Q: How can a binder grip a helical surface where aromatic rings and methionines lie among amides and charged groups? It has to cover the greasy parts without stranding the polar ones. The target here is a barstar (barnase inhibitor) domain-containing protein from Pseudanabaenaceae.

Target sequence: MTKFYQFAPEVCAFFSKDRDFAETLFQEKGLKTFWVDGKKCPTSKDFVEQLALAVQFPGEELSLNILSQELSNLDWFDAKKFGICISDADLLFASGNRYMWQYLLGMAQNIQSNVEDFNRPSISWLLQMEKSKIEELQEFFEQELGFVVQYLN

Starting minibinder, 93 residues: MEEEERELREEFRELLENFRELAEKLRRLIEEGASKREIRNAFKELMNAVFENFRFLRRVRERFPDLYEEFKEEANGAFDEFFEFMEEEERNR

This is the structural model for those sequences.
């Protein structure tokens, strides 16, 4: 049984290496899913590039902030619920500024507020990694970022 | 209408100035070797300012699309410049 750790509203971690099974489960829950390979995202610049490719970002200009704002719209797809799945997510920002996890959490919160205030599509952030890495990331969030991570059954 | 746009321009300037002040504060804390807690809290304040600006820009976009494009270009320029500085500082450690 897959355990979920809620890092923030709509930001959850899980441990499963069976990508096809996980994607099938998410699609059965009504999510249009995109996959980002965390191994390719050691810095925030790498993350921006990989995320843009995964969601087929149509813009001519690409930066972290441009992508963040356009993700709150996601108007180049006709769907109401999205899942952004990151494999090996413990490797995100691992060679860069790890405080950029605060940016990701802020982006997720901003997107969620737009769901509520402007009736925009939702995004669930689904972070796949080994269980021991979830526990290590939870410790980092609590000790270095000052967030309290909740365990979900 | 012109009064509302004038008020929005003033609000935008205040938001962007607040971001710049927080970014400078964080830059100084890093250069001075401040504690992890101080740097973490400063970065959190900066992120809140970024996303406050995004919420403001969303509000402007709904009613004043030309003004939105103007504000978006300026804000993204300032944010991207600072985040590139942060990436270089972390990479060099």
């Amino acid at each position: 049984m897959t355990k979920f750790y809620q890092f923030a509203p709509e930001v959850c971690a899980f441990f499963s290496k069976d990508r096809d099974f996980a994607e099938t489960l998410f699609q059965e829950k009504g999510l249009k899913t995109f996959w980002v390979d965390g191994k390719k995202c050691p810095t925030s610049k790498d993350f921006v590039e990989q995320l843009a490719l995964a969601v087929q970002f149509p813009g001519e200009e690409l930066s972290l902030n441009i992508l963040s704002q356009e993700l709150s719209n996601l108007d180049w797809f006709d769907a109401k619920k999205f899942g952004i799945c990151i494999s090996d997510a413990d490797l995100l920002f691992a060679s860069g500024n790890r405080y950029m996890w605060q940016y990701l959490l802020g982006m997720a919160q901003n997107i969620q507020s737009n769901v509520e205030d402007f009736n925009r599509p939702s995004i669930s952030w689904l972070l796949q990694m080994e269980k021991s890495k979830i526990e290590e990331l939870q410790e980092f969030f609590e000790q270095e970022l000052g967030f309290v991570v909740q365990y979900l059954n | 209408m012109e009064e509302e746009e004038r008020e929005l321009r003033e609000e935008f300037r205040e938001l962007l100035e607040n971001f710049r002040e927080l970014a400078e504060k964080l830059r100084r804390l890093i250069e001075e070797g401040a504690s992890k807690r101080e740097i973490r809290n400063a970065f959190k304040e900066l992120m809140n300012a970024v996303f406050e600006n995004f919420r403001f820009l969303r509000r402007v976009r709904e009613r004043f699309p030309d003004l939105y494009e103007e504000f978006k270009e300026e804000a993204n320029g300032a944010f991207d410049e600072f985040f590139e500085f942060m990436e270089e500082e972390e990479r060099n450690r």

A: The binder meets that surface with its second and third helices. All structures and effects described here are computed predictions, so real binding may differ.

Q: On binder helix 2, Met47 rests against target Tyr103, and Glu62 against Phe118. What does Met47Leu/Glu62Asp do?

A: The design is predicted to bind much more tightly and becomes the parent sequence. Leu47 reaches target Gln102 as well as Tyr103, while Asp62 only grazes Phe118. Binder Phe43 also picks up target Met100. Branched leucine may fill this spot better, but neither mutation can be credited alone.

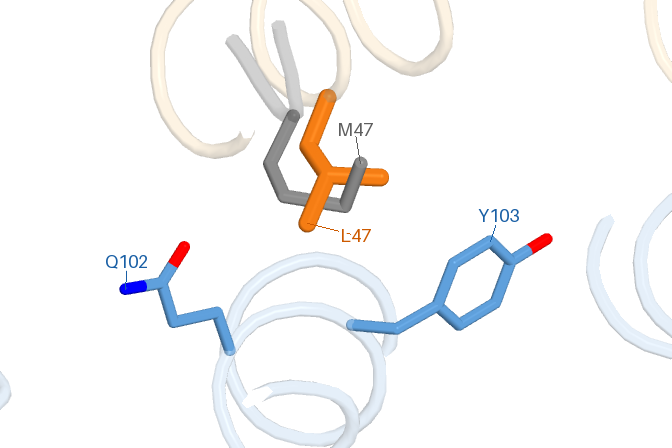
Met47Leu, with the old side chain in gray, the new one in orange, and target Gln102 and Tyr103 in blue. In every panel, a dashed line is a polar contact in that particular model; the text counts only contacts that most of the models share.

Q: Binder Phe51 lies across target Tyr103, Gly106, Met107 and Asn110, while Arg55 brushes Asn110 and Ser113. How does Phe51Val/Arg55Lys fare?

A: It underperforms badly in silico. No reliable binding arrangement emerges, so its contacts are unknown. Valine is probably too short to cover the surface that target Gly106 leaves open.

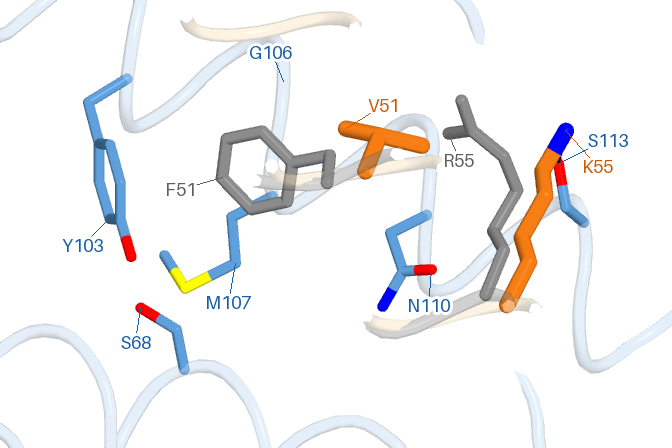
Phe51Val/Arg55Lys, with target Tyr103, Gly106, Met107, Asn110 and Ser113.

Q: And Leu57Val/Lys72Glu? Binder Leu57 skims target Gln69, and Lys72, on helix 3, touches Gln69 and forms a salt bridge with Glu70.

A: The modelled interaction gets far weaker. Val57 remains marginal, but Glu72 puts a negative charge beside target Glu70. Turning attraction into repulsion is the likely cost.

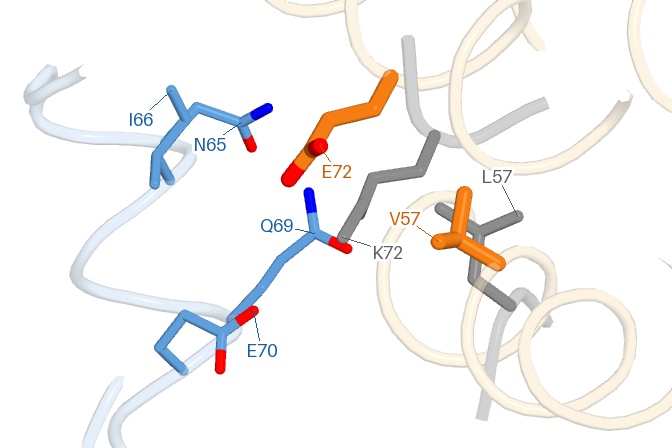
Leu57Val/Lys72Glu, with target Gln69 and Glu70.

Q: Binder Arg58 contacts target Asn114 and Phe118, close to the similarly charged Arg120. On helix 3, Phe83 meets target Leu64, Met100 and Tyr103. What about Arg58Asn/Phe83Met?

A: This pair is predicted to be harmful. Asn58 keeps Phe118 and hydrogen-bonds to target Ser72 and Asn73, but Met83 retains only Met100. Losing the ring may outweigh any relief from charge repulsion.

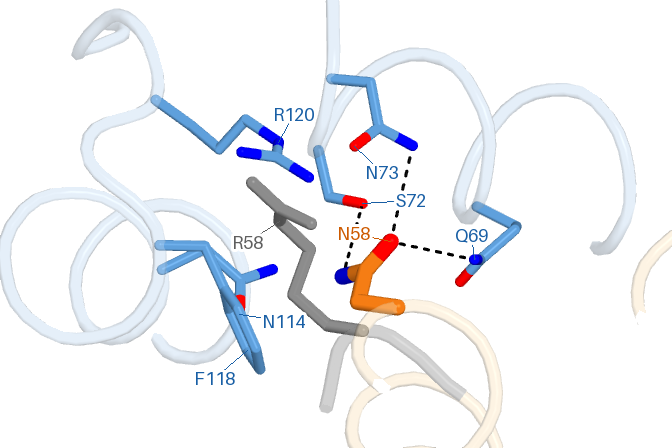
Arg58Asn, with target Ser72, Asn73, Asn114, Phe118 and Arg120.

Q: Phe51Tyr/Lys72Ala changes the binder's ring over target Gly106 and its lysine paired with Glu70. What follows?

A: Binding is predicted to be much weaker. Tyr51 hydrogen-bonds to the backbone of target Met107 but leaves Tyr103, and Ala72 cannot form the salt bridge. Either loss could be responsible.

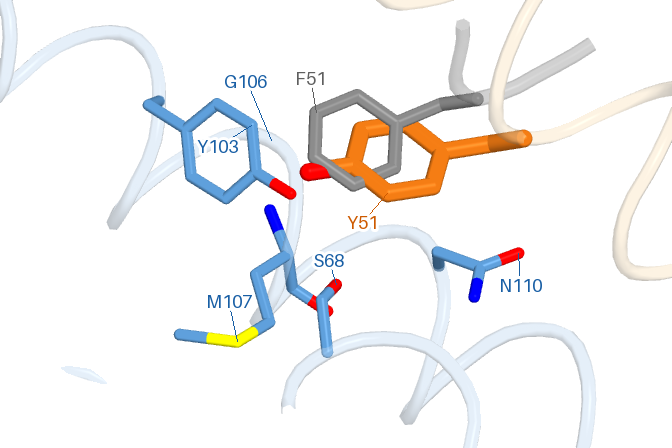
Phe51Tyr, with target Tyr103, Gly106, Met107 and Asn110.

Q: Binder Arg61 hydrogen-bonds to target Asn73 and pairs with Asp75, while Met86 hardly reaches Asn97. What is expected of Arg61Lys/Met86His?

A: It is predicted to be very damaging. Lys61 keeps the salt bridge but loses Asn73. His86 hydrogen-bonds to Asn97, while binder Glu90 loses its bond to that residue's backbone and its contact with Gly96. The new bond apparently cannot replace the old ones.

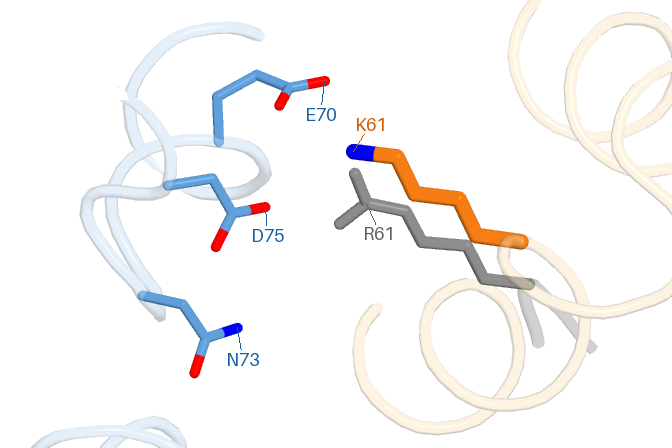
Arg61Lys, with target Glu70, Asn73 and Asp75.

Q: Binder Arg59 leans on target Phe118, and Phe83 sits among Leu64, Met100 and Tyr103. How does Arg59Lys/Phe83Gln compare with the parent sequence?

A: In silico, it underperforms by a wide margin. Lys59 nearly lets go of Phe118, and Gln83 touches only Leu64. A polar amide seems a poor substitute for a ring on this hydrophobic patch.

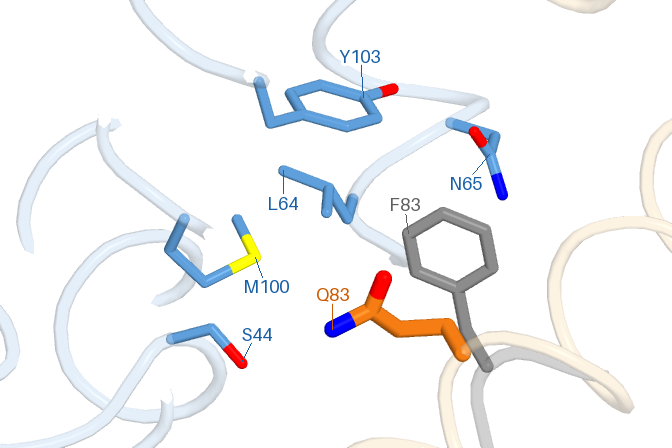
Phe83Gln, with target Leu64, Met100 and Tyr103.

Q: What of Phe54Leu/Phe83Leu? It alters that same position along with binder Phe54, which covers target Asn65, Ser68 and Gln69.

A: The design is predicted to bind far more weakly. Leu54 keeps only Gln69, and Leu83 only Leu64. Binder Lys72, Asp80 and Asn76 also lose polar links, suggesting that the smaller side chains change how helix 3 sits.

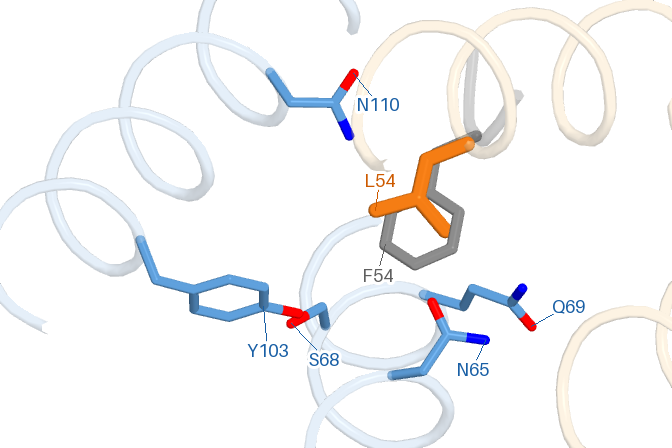
Phe54Leu, with target Asn65, Ser68 and Gln69.

Q: Binder Arg40, on helix 2, touches target Tyr99 and holds Glu144 through a salt bridge and a backbone hydrogen bond. Binder Arg58 still lies near target Arg120. What does Arg40Val/Arg58Ser give?

A: It is predicted to be advantageous, and both mutations join the parent sequence. Val40 keeps Tyr99 but gives up Glu144. Ser58 hydrogen-bonds to target Asn114 and still touches Phe118. Removing a positive charge near Arg120 may help, this time with Phe83 intact, although binder Arg61 now lies near that charge and the two mutations are not separated.

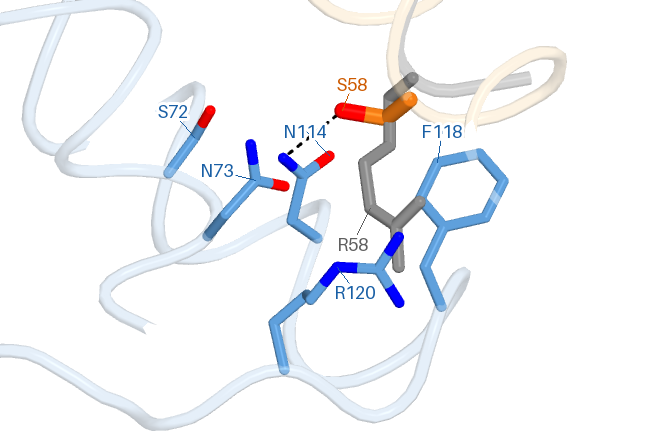
Arg58Ser, with target Asn114, Phe118 and Arg120.

Q: With binder Val40 against target Tyr99, and Phe54 over Asn65, Ser68 and Gln69, what happens in Val40Asn/Phe54Gln?

A: The pair is predicted to be tolerated, with no clear gain, so it is not carried forward. Asn40 keeps Tyr99 and hydrogen-bonds to target Gln102. Gln54 keeps Gln69 and bonds to target Ser68 and Asn110. On this polar patch, hydrogen bonds may compensate for the missing ring.

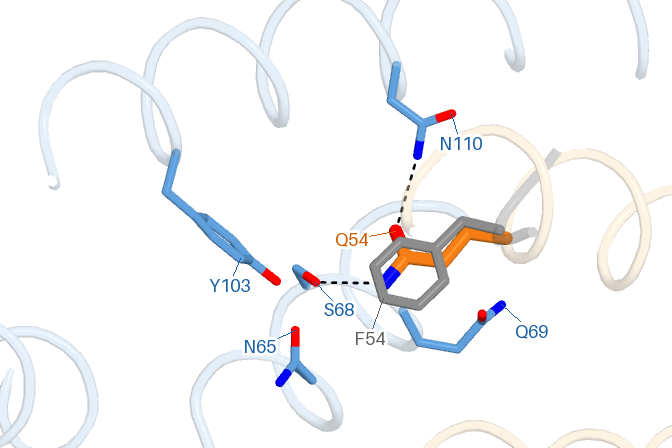
Phe54Gln, with target Asn65, Ser68, Gln69 and Asn110.

Q: On binder helix 3, Phe79 contacts target Asn65, and Phe83 now contacts Met100 and Tyr103. What about Phe79Gly/Phe83Met?

A: The modelled interaction weakens sharply. Gly79 scarcely reaches Asn65, Met83 loses Tyr103, and binder Asp80 loses its hydrogen bond to Asn65. Besides removing a ring, glycine may destabilize the helix.

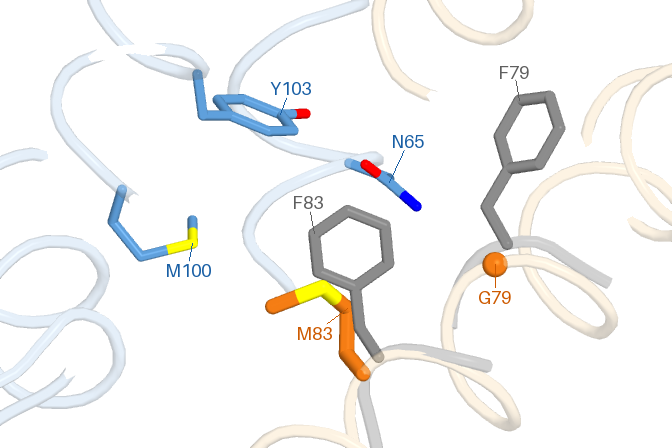
Phe79Gly/Phe83Met, with target Asn65, Met100 and Tyr103.

Q: Binder Arg55 lightly brushes target Asn110, Ser113, Asn114 and Phe118, while Asn76, on helix 3, meets Ile66. How does Arg55His/Asn76His do?

A: It is predicted to be very harmful, and the binder cannot be placed with confidence. The rigid histidine rings may fit poorly, but the earlier contacts do not explain so large an effect.

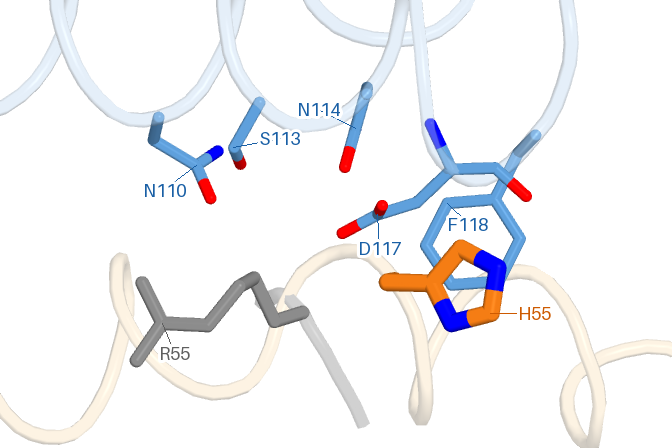
Arg55His laid onto the parent sequence's pose, with target Asn110, Ser113, Asn114 and Phe118.

Q: Phe51Ile/Arg59Leu replaces the binder's ring over target Gly106 and its arginine against Phe118. What is the result?

A: Much weaker binding is predicted. Leu59 still touches Phe118, but Ile51 keeps only Gly106, losing Tyr103, Met107 and Asn110. Position 51 seems to need phenylalanine's shape as well as its hydrophobicity.

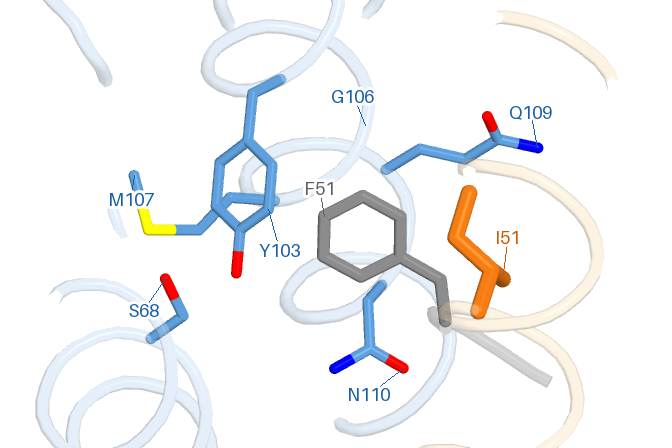
Phe51Ile, with target Tyr103, Gly106, Met107 and Asn110.

Q: Lys36 and Val40 on binder helix 2 both touch target Tyr99, and Lys36 pairs with Glu144. What does Lys36Arg/Val40Asn change?

A: It is predicted to be harmless but no real help, so the parent sequence stays. Both residues keep Tyr99. Arg36 loses the salt bridge, while Asn40 hydrogen-bonds to target Gln102 and the Glu144 backbone, plausibly an even trade.

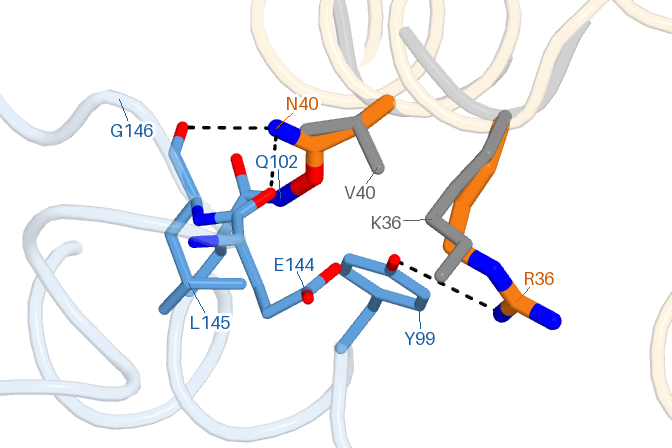
Lys36Arg/Val40Asn, with target Tyr99, Gln102 and Glu144.

Q: Binder Leu47 rests on target Gln102 and Tyr103, and nearby Val50 just reaches Asn65. What about Leu47Val/Val50Tyr?

A: This design underperforms greatly in silico. Val47 loses Gln102, while Tyr50 touches Tyr103 and hydrogen-bonds to Asn65, which binder Phe54 no longer contacts. Valine may be too short, or tyrosine may crowd its neighbors.

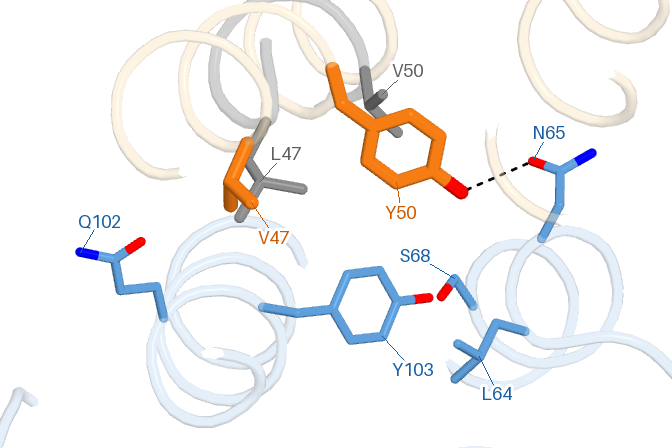
Leu47Val/Val50Tyr, with target Asn65, Gln102 and Tyr103.

Q: Which design comes out best overall?

A: The one carrying Arg40Val/Met47Leu/Arg58Ser/Glu62Asp, which is predicted to bind much more tightly than the start. In its confidently modelled interface, binder Asp62 forms a salt bridge with target Arg120.

Final sequence: MEEEERELREEFRELLENFRELAEKLRRLIEEGASKREIVNAFKELLNAVFENFRFLSRVRDRFPDLYEEFKEEANGAFDEFFEFMEEEERNR

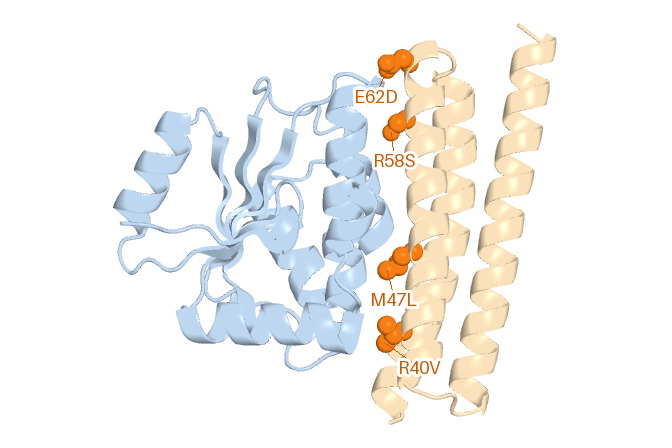
The final complex, with the target pale blue, the binder pale orange and the mutated side chains as orange spheres.

Q: So what does this target want from a binder?

A: The predictions favor a hydrophobic core of binder Phe43, Leu47, Phe51 and Phe83 against the target helix spanning Tyr99 to Asn110. Around it, they favor complementary charges: binder Lys72 with Glu70, Arg61 with Asp75, and Asp62 with Arg120. A small polar residue suits position 58, and binder Asp80 and Glu90 supply hydrogen bonds.

Binder positions 36, 40 and 54 appear more flexible when new hydrogen bonds offset lost contacts. The predictions argue against replacing Phe51 or Phe83, placing an acid beside target Glu70, or putting glycine at binder position 79. Because the mutations come in pairs, each of these single-position preferences remains an inference.